Antibody Fv design against a tRNA methyltransferase

The target was tRNA (guanosine(18)-2'-O)-methyltransferase from Bacteria candidate phyla.

Target sequence: MGTKERKQKIQKIMSARQSGCVVVLEDVSDPHNAAAVIRTAEALGISDVWLIFNEGKSFNPRKVGDKSSSHANKWMRFQKFKSSRECIESLRRDGYEIVATALTTNAESLYSANLKSDKIALFFGNEHSGLSLETIEAADRKISIPMRGMVQSLNISVTAGIVMYEVTRQRMENFDRYMISDVDAKKLTKEFNNE

Starting Fv, with heavy chain (HC) and light chain (LC) each numbered sequentially: VH: EVQLVESGGGLVQPGGSLRLSCAASGFTKKFKQMSWVRQAPGKGLEWVATIFTATGDAYYLDSVKGRFTISRDSSKNTLYLQMNSLRAEDTAVYYCAPVVLYALKYWGQGTLVTVSS VL: DIQMTQSPSSLSASVGDRVTITCKASQNVGNEFAWYQQKPGKAPKTLIYLASILQTGVPSRFSGSGSGTDFTLTISSLQPEDFATYFCLQGDDIPFTFGQGTKVEIK

Co-folded model of the target and the binder:
């Protein structure tokens, strides 16, 4: 792909980016899972992935994944938090609806949940223990993917992909409402061109 | 709701100039890409020019390059097409249309440009 | 430039008929593809974008399918208001290009 053609393609994708959607990874320990979530978010036009490291172990989200021709990480904004409380307070200050993914009988089914809020934050928890009780109790809503087979849970990156897709699918009914600002479009365009 | 109103069309001699305007209202400040598309009488649709609002970069159909200039006044939320050195083959209805999700999503009513001696 | 070839250029059909219009791109455009309807003296109206997604307010008798190079618009049961000209568009690469149009007429 030539440099002129790449510049044009970068410019045209700005009409397909989404605003007001943050994917939050709480204590996700395997960087490969984070890399998969990041790549999926970028492909769906979601620009923000935030990471919570409650127990002090962290990784650099810009360095995860393979070194293939895809540079999804450079089209992403990342924030790291040392506590779930700090992350949740930041999202609430900015007016985000906080949605916890929880595998409980009392969670809303993804099949019927209305996910069209202008500002929505989607929380996904640790691969083994799920979301912290603090996060589940603080969330505005809980959602789950109903299981129909013998397994009771999915890999976190698969769960995140399904949920991100469903949010995107619903937003497509009136996508104009979710387009990014000119400021964000200019920033993203400049960053990719300046690599 | 999104509303697009084109104006500035009219009758002009070959070699003349016209400036088309597209007044936009509604949620139009969020559009990242604005285009002009034309349709000659009885003919199909032809993309003419696009401007990317974040950078101001503009792109043109080869046959209008150097003669037409697309521009935008963000303070007035208005898109322009300056057309110079007009030719008979430029005769068409000109539409203003934003691009959303890789498609020309909304269309104005169009403004007719007739280039005739 | 990506050339878009529509078939047929015109067709005659009766109310209630199933109508199929095809569009072929000269290179892979993924799903960056749209269908438009235009009635005489009117601006085009968006029917389908991203190859298969119905624009809000478009009746469910319209459907789009395909990806890459081969795309199809289907009207499952033609209605009197559907007699119009239909255009495809690729939005993958500049210059954006339209098919030549398919005129759907009453027979």
């Amino acid at each position: 792909m030539g440099t002129k053609e790449r510049k044009q393609k970068i410019q045209k994708i700005m009409s397909a980016r989404q605003s007001g959607c943050v994917v939050v990874l709480e204590d996700v320990s395997d960087p490969h899972n984070a890399a998969a979530v990041i790549r999926t978010a970028e492909a769906l036009g979601i620009s923000d992935v935030w990471l919570i490291f409650n127990e002090g172990k962290s990784f650099n989200p810009r360095k995860v994944g393979d070194k293939s021709s895809s540079h999804a990480n450079k089209w992403m904004r990342f924030q790291k938090f040392k506590s779930s409380r700090e992350c949740i307070e930041s999202l609430r200050r900015d007016g985000y609806e906080i949605v916890a993914t929880a595998l409980t009988t009392n969670a809303e089914s993804l099949y019927s949940a209305n996910l069209k809020s202008d500002k929505i934050a989607l929380f996904f928890g640790n691969e083994h223990s799920g979301l912290s009780l603090e996060t589940i109790e603080a969330a505005d809503r809980k959602i789950s993917i109903p299981m129909r087979g013998m397994v009771q849970s999915l890999n976190i990156s698969v769960t995140a992909g399904i949920v991100m897709y469903e949010v995107t699918r619903q937003r497509m009914e009136n996508f104009d409402r979710y387009m990014i600002s000119d400021v964000d479009a200019k920033k993203l365009t400049k960053e990719f061109n300046n690599e | 709701e999104v509303q697009l109103v084109e104006s500035g069309g009219g009758l002009v001699q070959p070699g003349g100039s016209l400036r088309l305007s597209c007044a936009a209202s509604g949620f139009t400040k969020k559009f990242k890409q604005m285009s002009w598309v034309r349709q000659a009488p009885g003919k199909g649709l032809e993309w003419v020019a696009t401007i990317f609002t974040a950078t101001g970069d503009a792109y043109y159909l080869d046959s209008v390059k150097g003669r037409f200039t697309i521009s935008r006044d963000s303070s007035k939320n208005t898109l322009y097409l300056q057309m110079n050195s007009l030719r008979a083959e430029d005769t068409a209805v000109y539409y203003c249309a934003p691009v959303v999700l890789y498609a020309l999503k909304y269309w104005g009513q169009g403004t007719l440009v007739t280039v005739s001696s | 430039d990506i050339q878009m070839t529509q078939s047929p250029s015109s067709l005659s059909a009766s109310v209630g008929d199933r109508v199929t219009i095809t569009c072929k791109a000269s290179q892979n455009v993924g799903n960056e593809f749209a269908w438009y309807q235009q009635k005489p003296g009117k601006a085009p109206k968006t029917l389908i974008y991203l190859a298969s997604i119905l624009q809000t307010g478009v009746p469910s008798r319209f459907s789009g399918s395909g990806s890459g190079t081969d795309f199809t618009l289907t009207i499952s049961s033609l209605q009197p208001e559907d007699f119009a000209t239909y255009f495809c568009l690729q939005g993958d690469d500049i210059p954006f290009t339209f098919g030549q149009g398919t005129k759907v007429e009453i027979k």

All structures and outcomes here were predicted by a model; none was measured.

Step 1, HC Lys30Ser in CDR-H1, was predicted to boost binding greatly. The lysine had hydrogen-bonded to the backbone of target Arg177 and rested on Met179, whereas serine only grazed Met179 and Asp182. Elsewhere, HC Lys29 settled on target Met179, HC Tyr102 gained a backbone hydrogen bond to target Ser15, and LC Ile53 reached target Met172. The smaller residue may have let the loops seat better. This design became the parent.

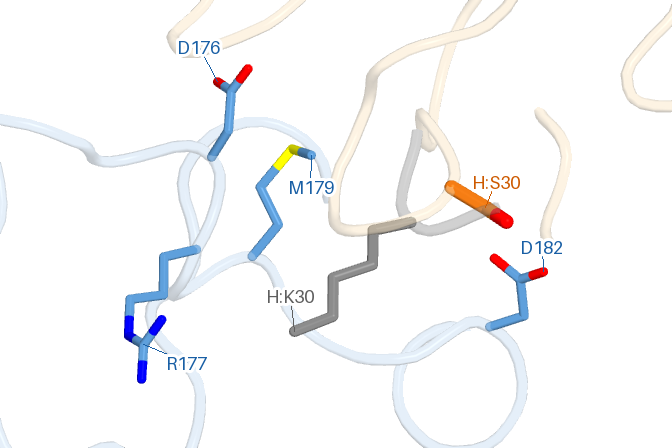
HC Lys30Ser, old side chain gray and new one orange, with target Asp176, Arg177, Met179 and Asp182 in blue. Each close-up shows one of several predicted models, with close polar atoms joined by dashes; some don't hold up in repeat predictions, and the text doesn't count them.

In step 2, HC Lys105Ala/LC Asp92Tyr, the modelled interface deteriorated. The mutations removed the salt bridges from CDR-H3 to target Asp176 and from CDR-L3 to target Lys12, although the backbone hydrogen bond to Lys12 survived. HC Tyr102 also lost its contacts with target Ile13 and Ser15. Lost charge pairing was a plausible cause, but neither mutation was tested alone.

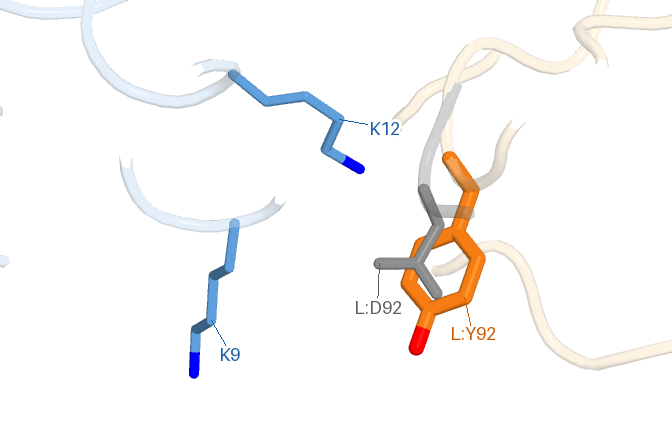
LC Asp92Tyr beside target Lys9 and Lys12.

Step 3, HC Phe52Ile, was predicted to diminish binding sharply. The CDR-H2 phenylalanine had lain against target Gln11 and Lys12, and the mutant could not be placed reliably on the target. A shorter, branched side chain probably could not replace the flat face of the ring.

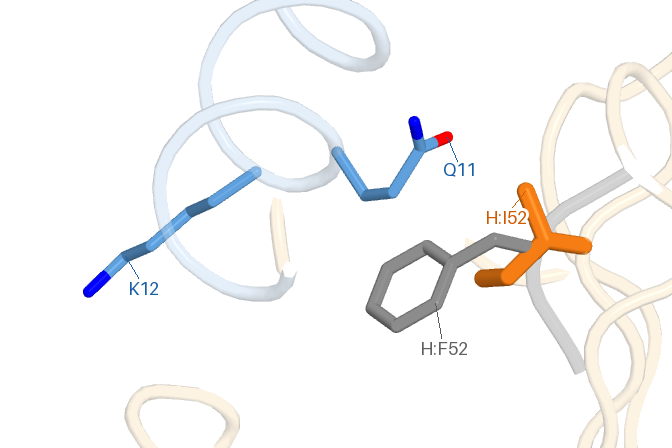
HC Phe52Ile with target Gln11 and Lys12.

With HC Ser30Lys/LC Asp92Glu in step 4, the modelled interface deteriorated severely. The restored lysine leaned on target Asp182, and HC Tyr102 lost its hydrogen bond to target Ser15. Glutamate kept the backbone bond to target Lys12 but, despite its unchanged charge, lost the salt bridge. Reversing step 1 probably accounted for part of the decline.

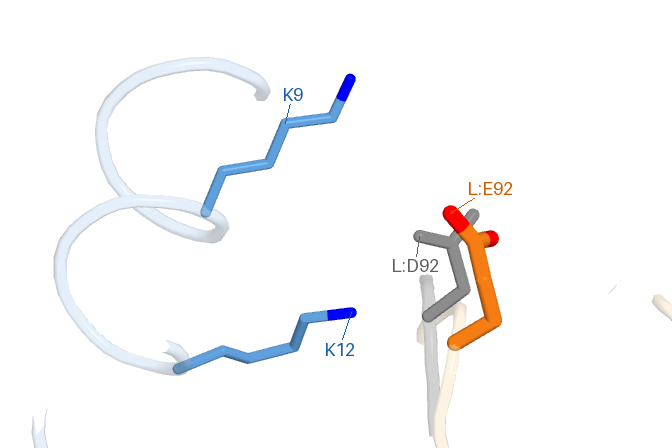
LC Asp92Glu near target Lys9 and Lys12.

Step 5 combined HC Leu101Lys/LC Tyr49Thr and greatly diminished predicted binding. In the parent, the CDR-H3 leucine paired its backbone with that of target Ser15 and nestled among Ala16, Met172 and Phe175, while the framework tyrosine also covered Met172. No dependable complex emerged for the mutant. Either burying a charge in this nonpolar patch or removing the ring could have been costly.

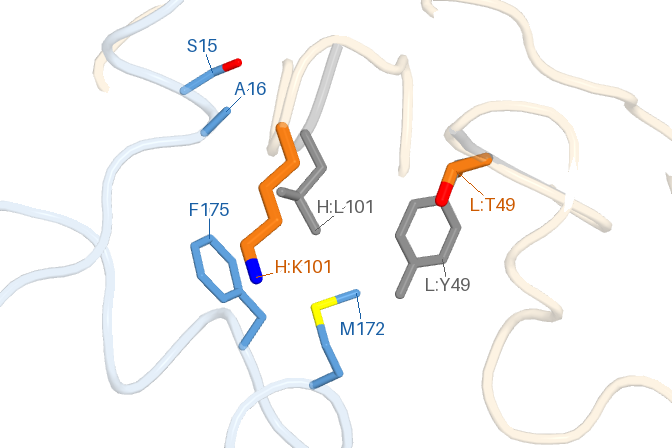
HC Leu101Lys/LC Tyr49Thr overlaid on the parent pose, with target Ser15, Ala16, Met172 and Phe175.

HC Tyr106Lys, in step 6, made the modelled interface deteriorate sharply. The CDR-H3 tyrosine had both hydrogen-bonded to target Asp176 and pressed against it. Lysine could in principle pair with that carboxylate, yet the binding mode became uncertain, suggesting that the ring's shape mattered more than an opposite charge.

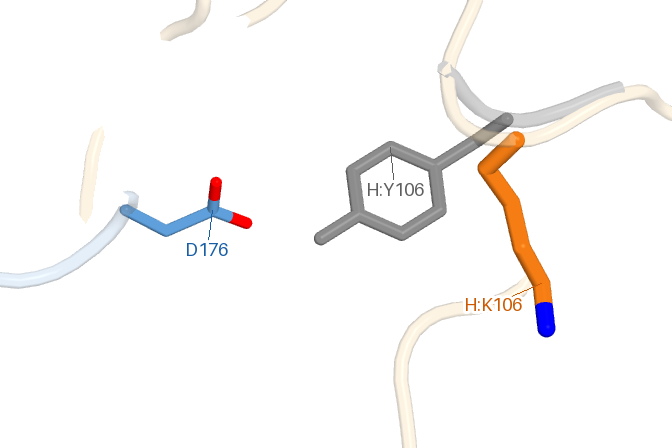
HC Tyr106Lys overlaid on the parent pose beside target Asp176.

Step 7, HC Leu101Phe, was predicted to diminish binding greatly. The leucine's fit against target Ala16, Met172 and Phe175 gave way to an uncertain placement. Hydrophobicity alone therefore seemed insufficient, and the rigid ring may have been too bulky for the site.

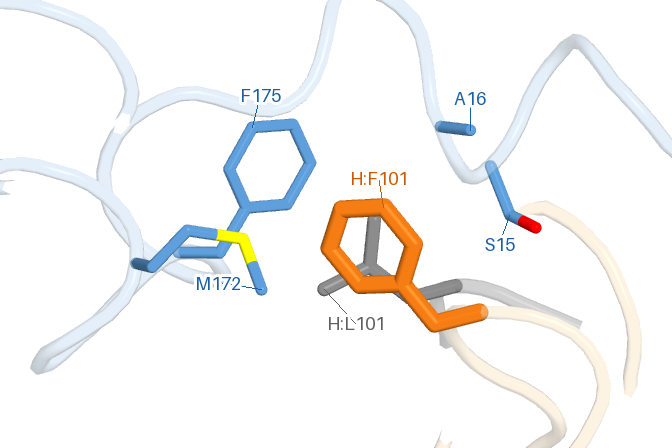
HC Leu101Phe among target Ser15, Ala16, Met172 and Phe175.

After HC Phe52Met/Val99Leu in step 8, the modelled interface deteriorated badly. Methionine still touched target Gln11 but no longer Lys12, and the CDR-H3 leucine merely brushed target Ser15, as valine had. This fitted a need for a ring at HC 52, although the leucine may also have disturbed its own loop.

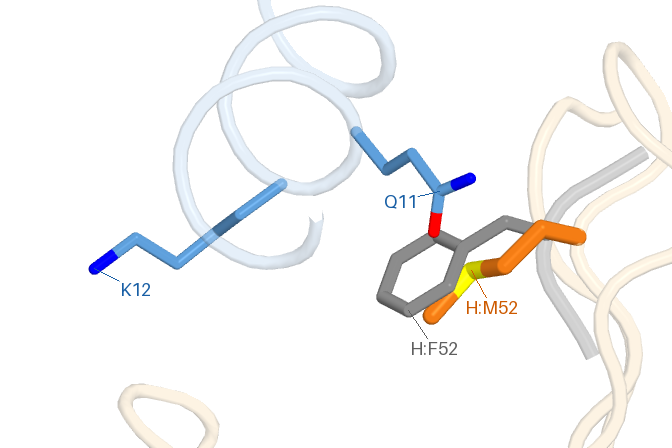
HC Phe52Met with target Gln11 and Lys12.

Step 9 introduced HC Ser30Asp/Asp57Ser, which diminished predicted binding steeply. HC Asp57 in CDR-H2 had formed a salt bridge with target Lys7 and a hydrogen bond with Gln11. Serine could not supply that charge, and the new aspartate may have repelled target Asp182. Without a reliable mutant structure, both explanations remained tentative.

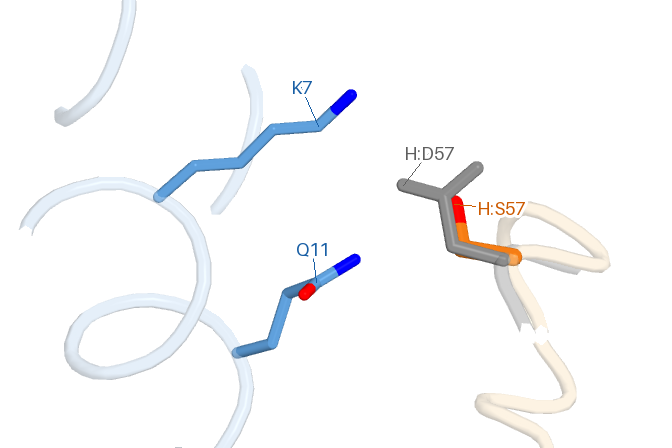
HC Asp57Ser overlaid on the parent pose, with target Lys7 and Gln11.

In step 10, HC Leu101Met/LC Gly91Glu, the modelled interface deteriorated. Methionine reproduced the leucine's contacts, and LC 91 in CDR-L3 kept its backbone hydrogen bond to target Lys12. However, LC Asp92 lost its salt bridge to that lysine, perhaps disturbed by the adjacent glutamate, and LC Ile53 left target Met172. New packing of HC Lys32 on target Ser15 and HC Ala54 on target Lys186 apparently did not compensate.

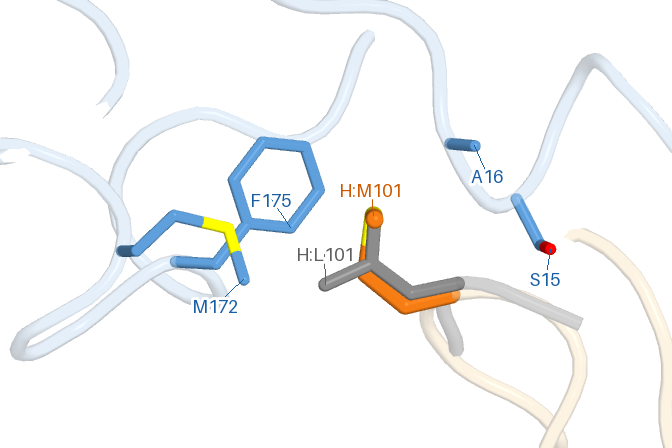
HC Leu101Met among target Ser15, Ala16, Met172 and Phe175.

Step 11, HC Tyr59Arg/LC Ile94Tyr, was predicted to diminish binding strongly. Both original residues, in CDR-H2 and CDR-L3, had rested against target Gln8, and neither replacement did, although arginine retained a hydrogen bond to Gln11. HC Asp57 also lost its bridge to target Lys7, and HC Tyr102 its contact with target Ile13, suggesting a looser hold along this helix.

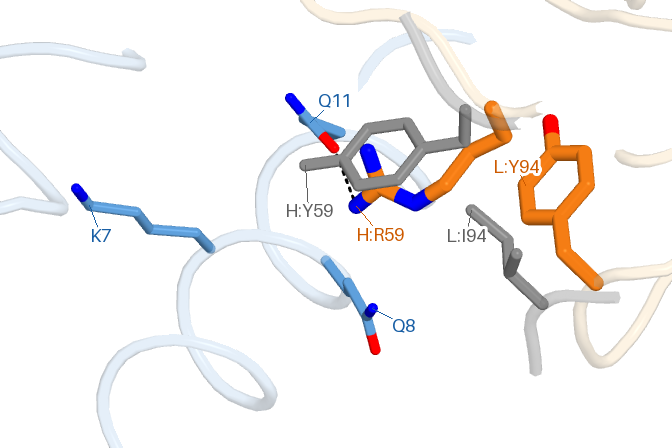
HC Tyr59Arg/LC Ile94Tyr with target Lys7, Gln8 and Gln11.

With HC Phe52Asp/Val100Ile in step 12, the modelled interface deteriorated drastically. The parent's ring had covered target Gln11 and Lys12, and its CDR-H3 valine had touched target Phe175 and Met179. The mutant found no convincing orientation. Given step 3, losing the ring may have been enough, so the isoleucine's effect remained unknown.

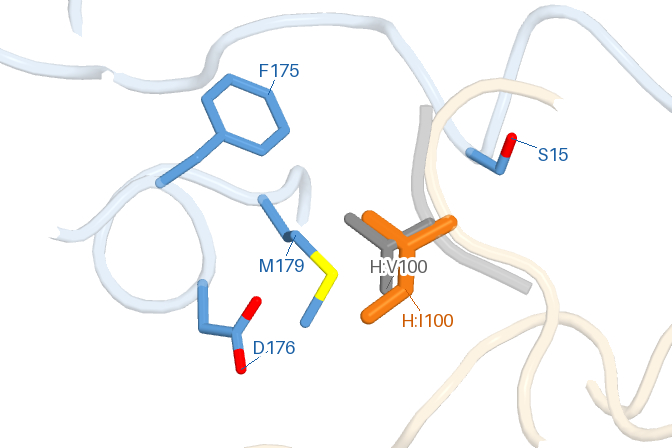
HC Val100Ile overlaid on the parent pose, with target Ser15, Phe175, Asp176 and Met179.

Step 13 brought LC Glu32Gln/Ile94Thr, and the modelled interface improved. In CDR-L1, glutamine exchanged a salt bridge to target Lys12 for a hydrogen bond. Threonine preserved the packing on target Gln8 and added backbone and side-chain hydrogen bonds to it, while HC Ala54 reached target Lys186. A small hydroxyl-bearing residue plausibly suited the Gln8 amide, though the mutations were not separated. Both were carried into the new parent.

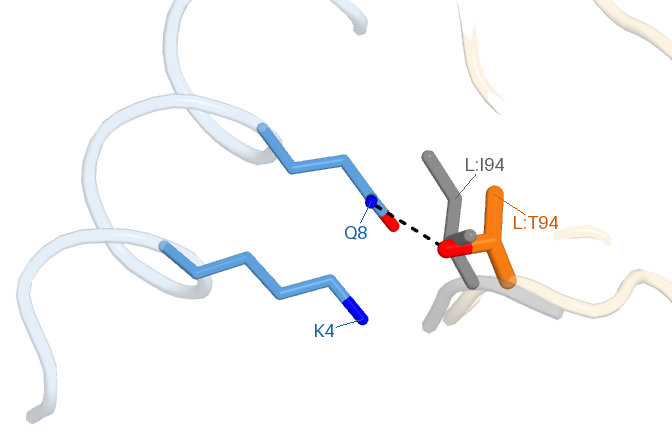
LC Ile94Thr with target Lys4 and Gln8.

Step 14, HC Phe52Thr/LC Asp92Glu, greatly diminished predicted binding. It replaced the ring lying on target Gln11 and Lys12 and lengthened the acid paired with Lys12. The resulting complex was too uncertain to read, but the outcome agreed with steps 3 and 4.

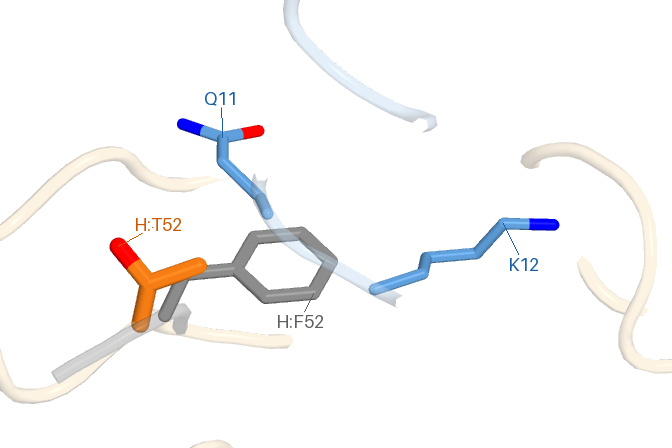
HC Phe52Thr overlaid on the parent pose, with target Gln11 and Lys12.

HC Lys29Arg/Ala54Ile, in step 15, was predicted to boost binding. The CDR-H1 arginine kept the lysine's hydrogen bonds to the backbone of target Arg177 and Met179, dropped the bond to Ser19, and extended its packing from Met179 to Ser181. In CDR-H2, isoleucine covered target Asp182 as well as Ala185 and Lys186. Broader coverage by either or both may have explained the gain. This design became the parent.

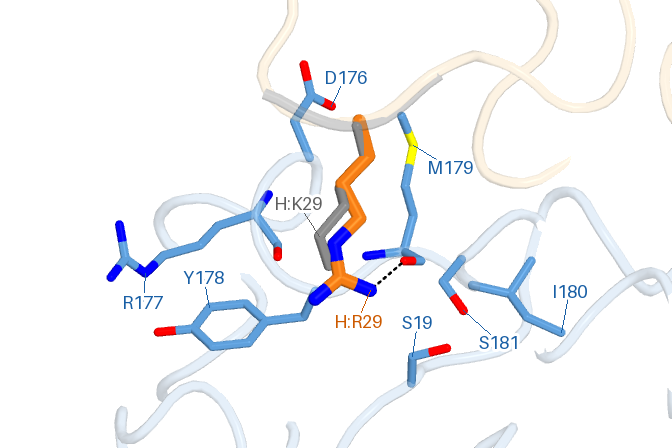
HC Lys29Arg with target Ser19 and the stretch from Asp176 to Ser181.

Step 16, HC Phe52Tyr, left the modelled interface about as good as before. The ring, which by now lay on target Gln11 and Met14, kept those contacts and added packing and a hydrogen bond to Thr189. HC Asp57 lost its salt bridge to target Lys7, possibly offsetting that gain. The parent was retained.

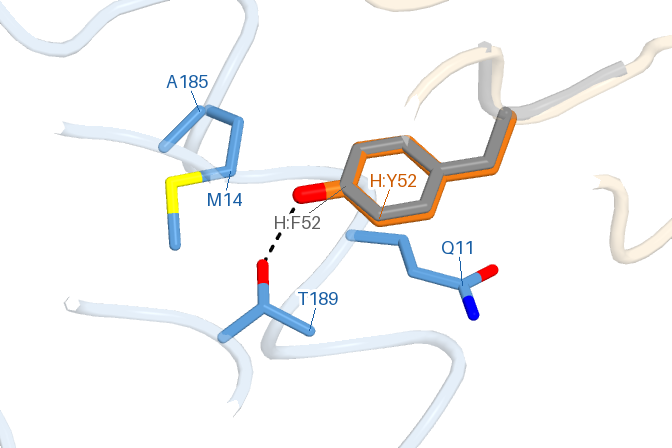
HC Phe52Tyr with target Gln11, Met14, Ala185 and Thr189.

The best design came from step 15. It carried HC Lys29Arg/Lys30Ser/Ala54Ile and LC Glu32Gln/Ile94Thr, and its confidently modelled interface was greatly improved over the start.

Final sequence: VH: EVQLVESGGGLVQPGGSLRLSCAASGFTRSFKQMSWVRQAPGKGLEWVATIFTITGDAYYLDSVKGRFTISRDSSKNTLYLQMNSLRAEDTAVYYCAPVVLYALKYWGQGTLVTVSS VL: DIQMTQSPSSLSASVGDRVTITCKASQNVGNQFAWYQQKPGKAPKTLIYLASILQTGVPSRFSGSGSGTDFTLTISSLQPEDFATYFCLQGDDTPFTFGQGTKVEIK

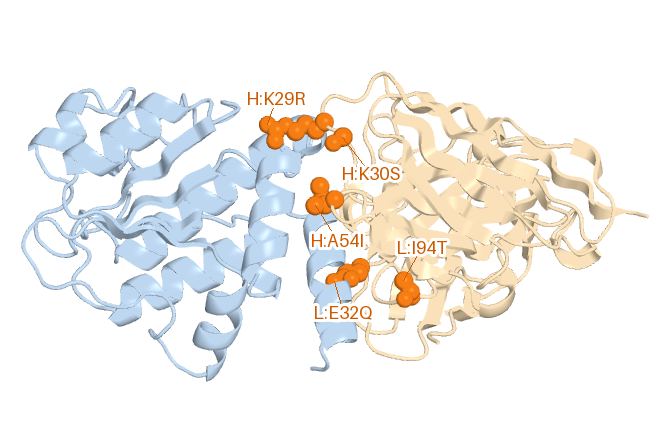
The whole final complex, target pale blue and binder pale orange, with side chains that differ from the start as orange spheres.

Overall, the predictions favored leucine at HC 101 for the nonpolar patch of target Ala16, Met172 and Phe175, and phenylalanine or tyrosine at HC 52 against target Gln11. The preferred designs matched target Asp176 with HC Lys105 and Tyr106, target Lys7 with HC Asp57, and target Lys12 with LC Asp92, and kept HC Tyr59 on target Gln8 and Gln11. HC Lys32 and Tyr102 also made broad contact but were never varied.

Serine in place of lysine at HC 30 was the only gain traced to a single mutation. Neutral hydrogen-bonding residues at LC 32 and 94 were favored as a pair, as were the larger HC Arg29 and Ile54. The predictions argued against nonaromatic residues at HC 52, lysine at HC 30 or 106, and phenylalanine at HC 101. On the weaker evidence of combined mutations, they also disfavored a charge at HC 101, lost packing on target Gln8, and replacing the salt-bridging residues at HC 57, HC 105 or LC 92.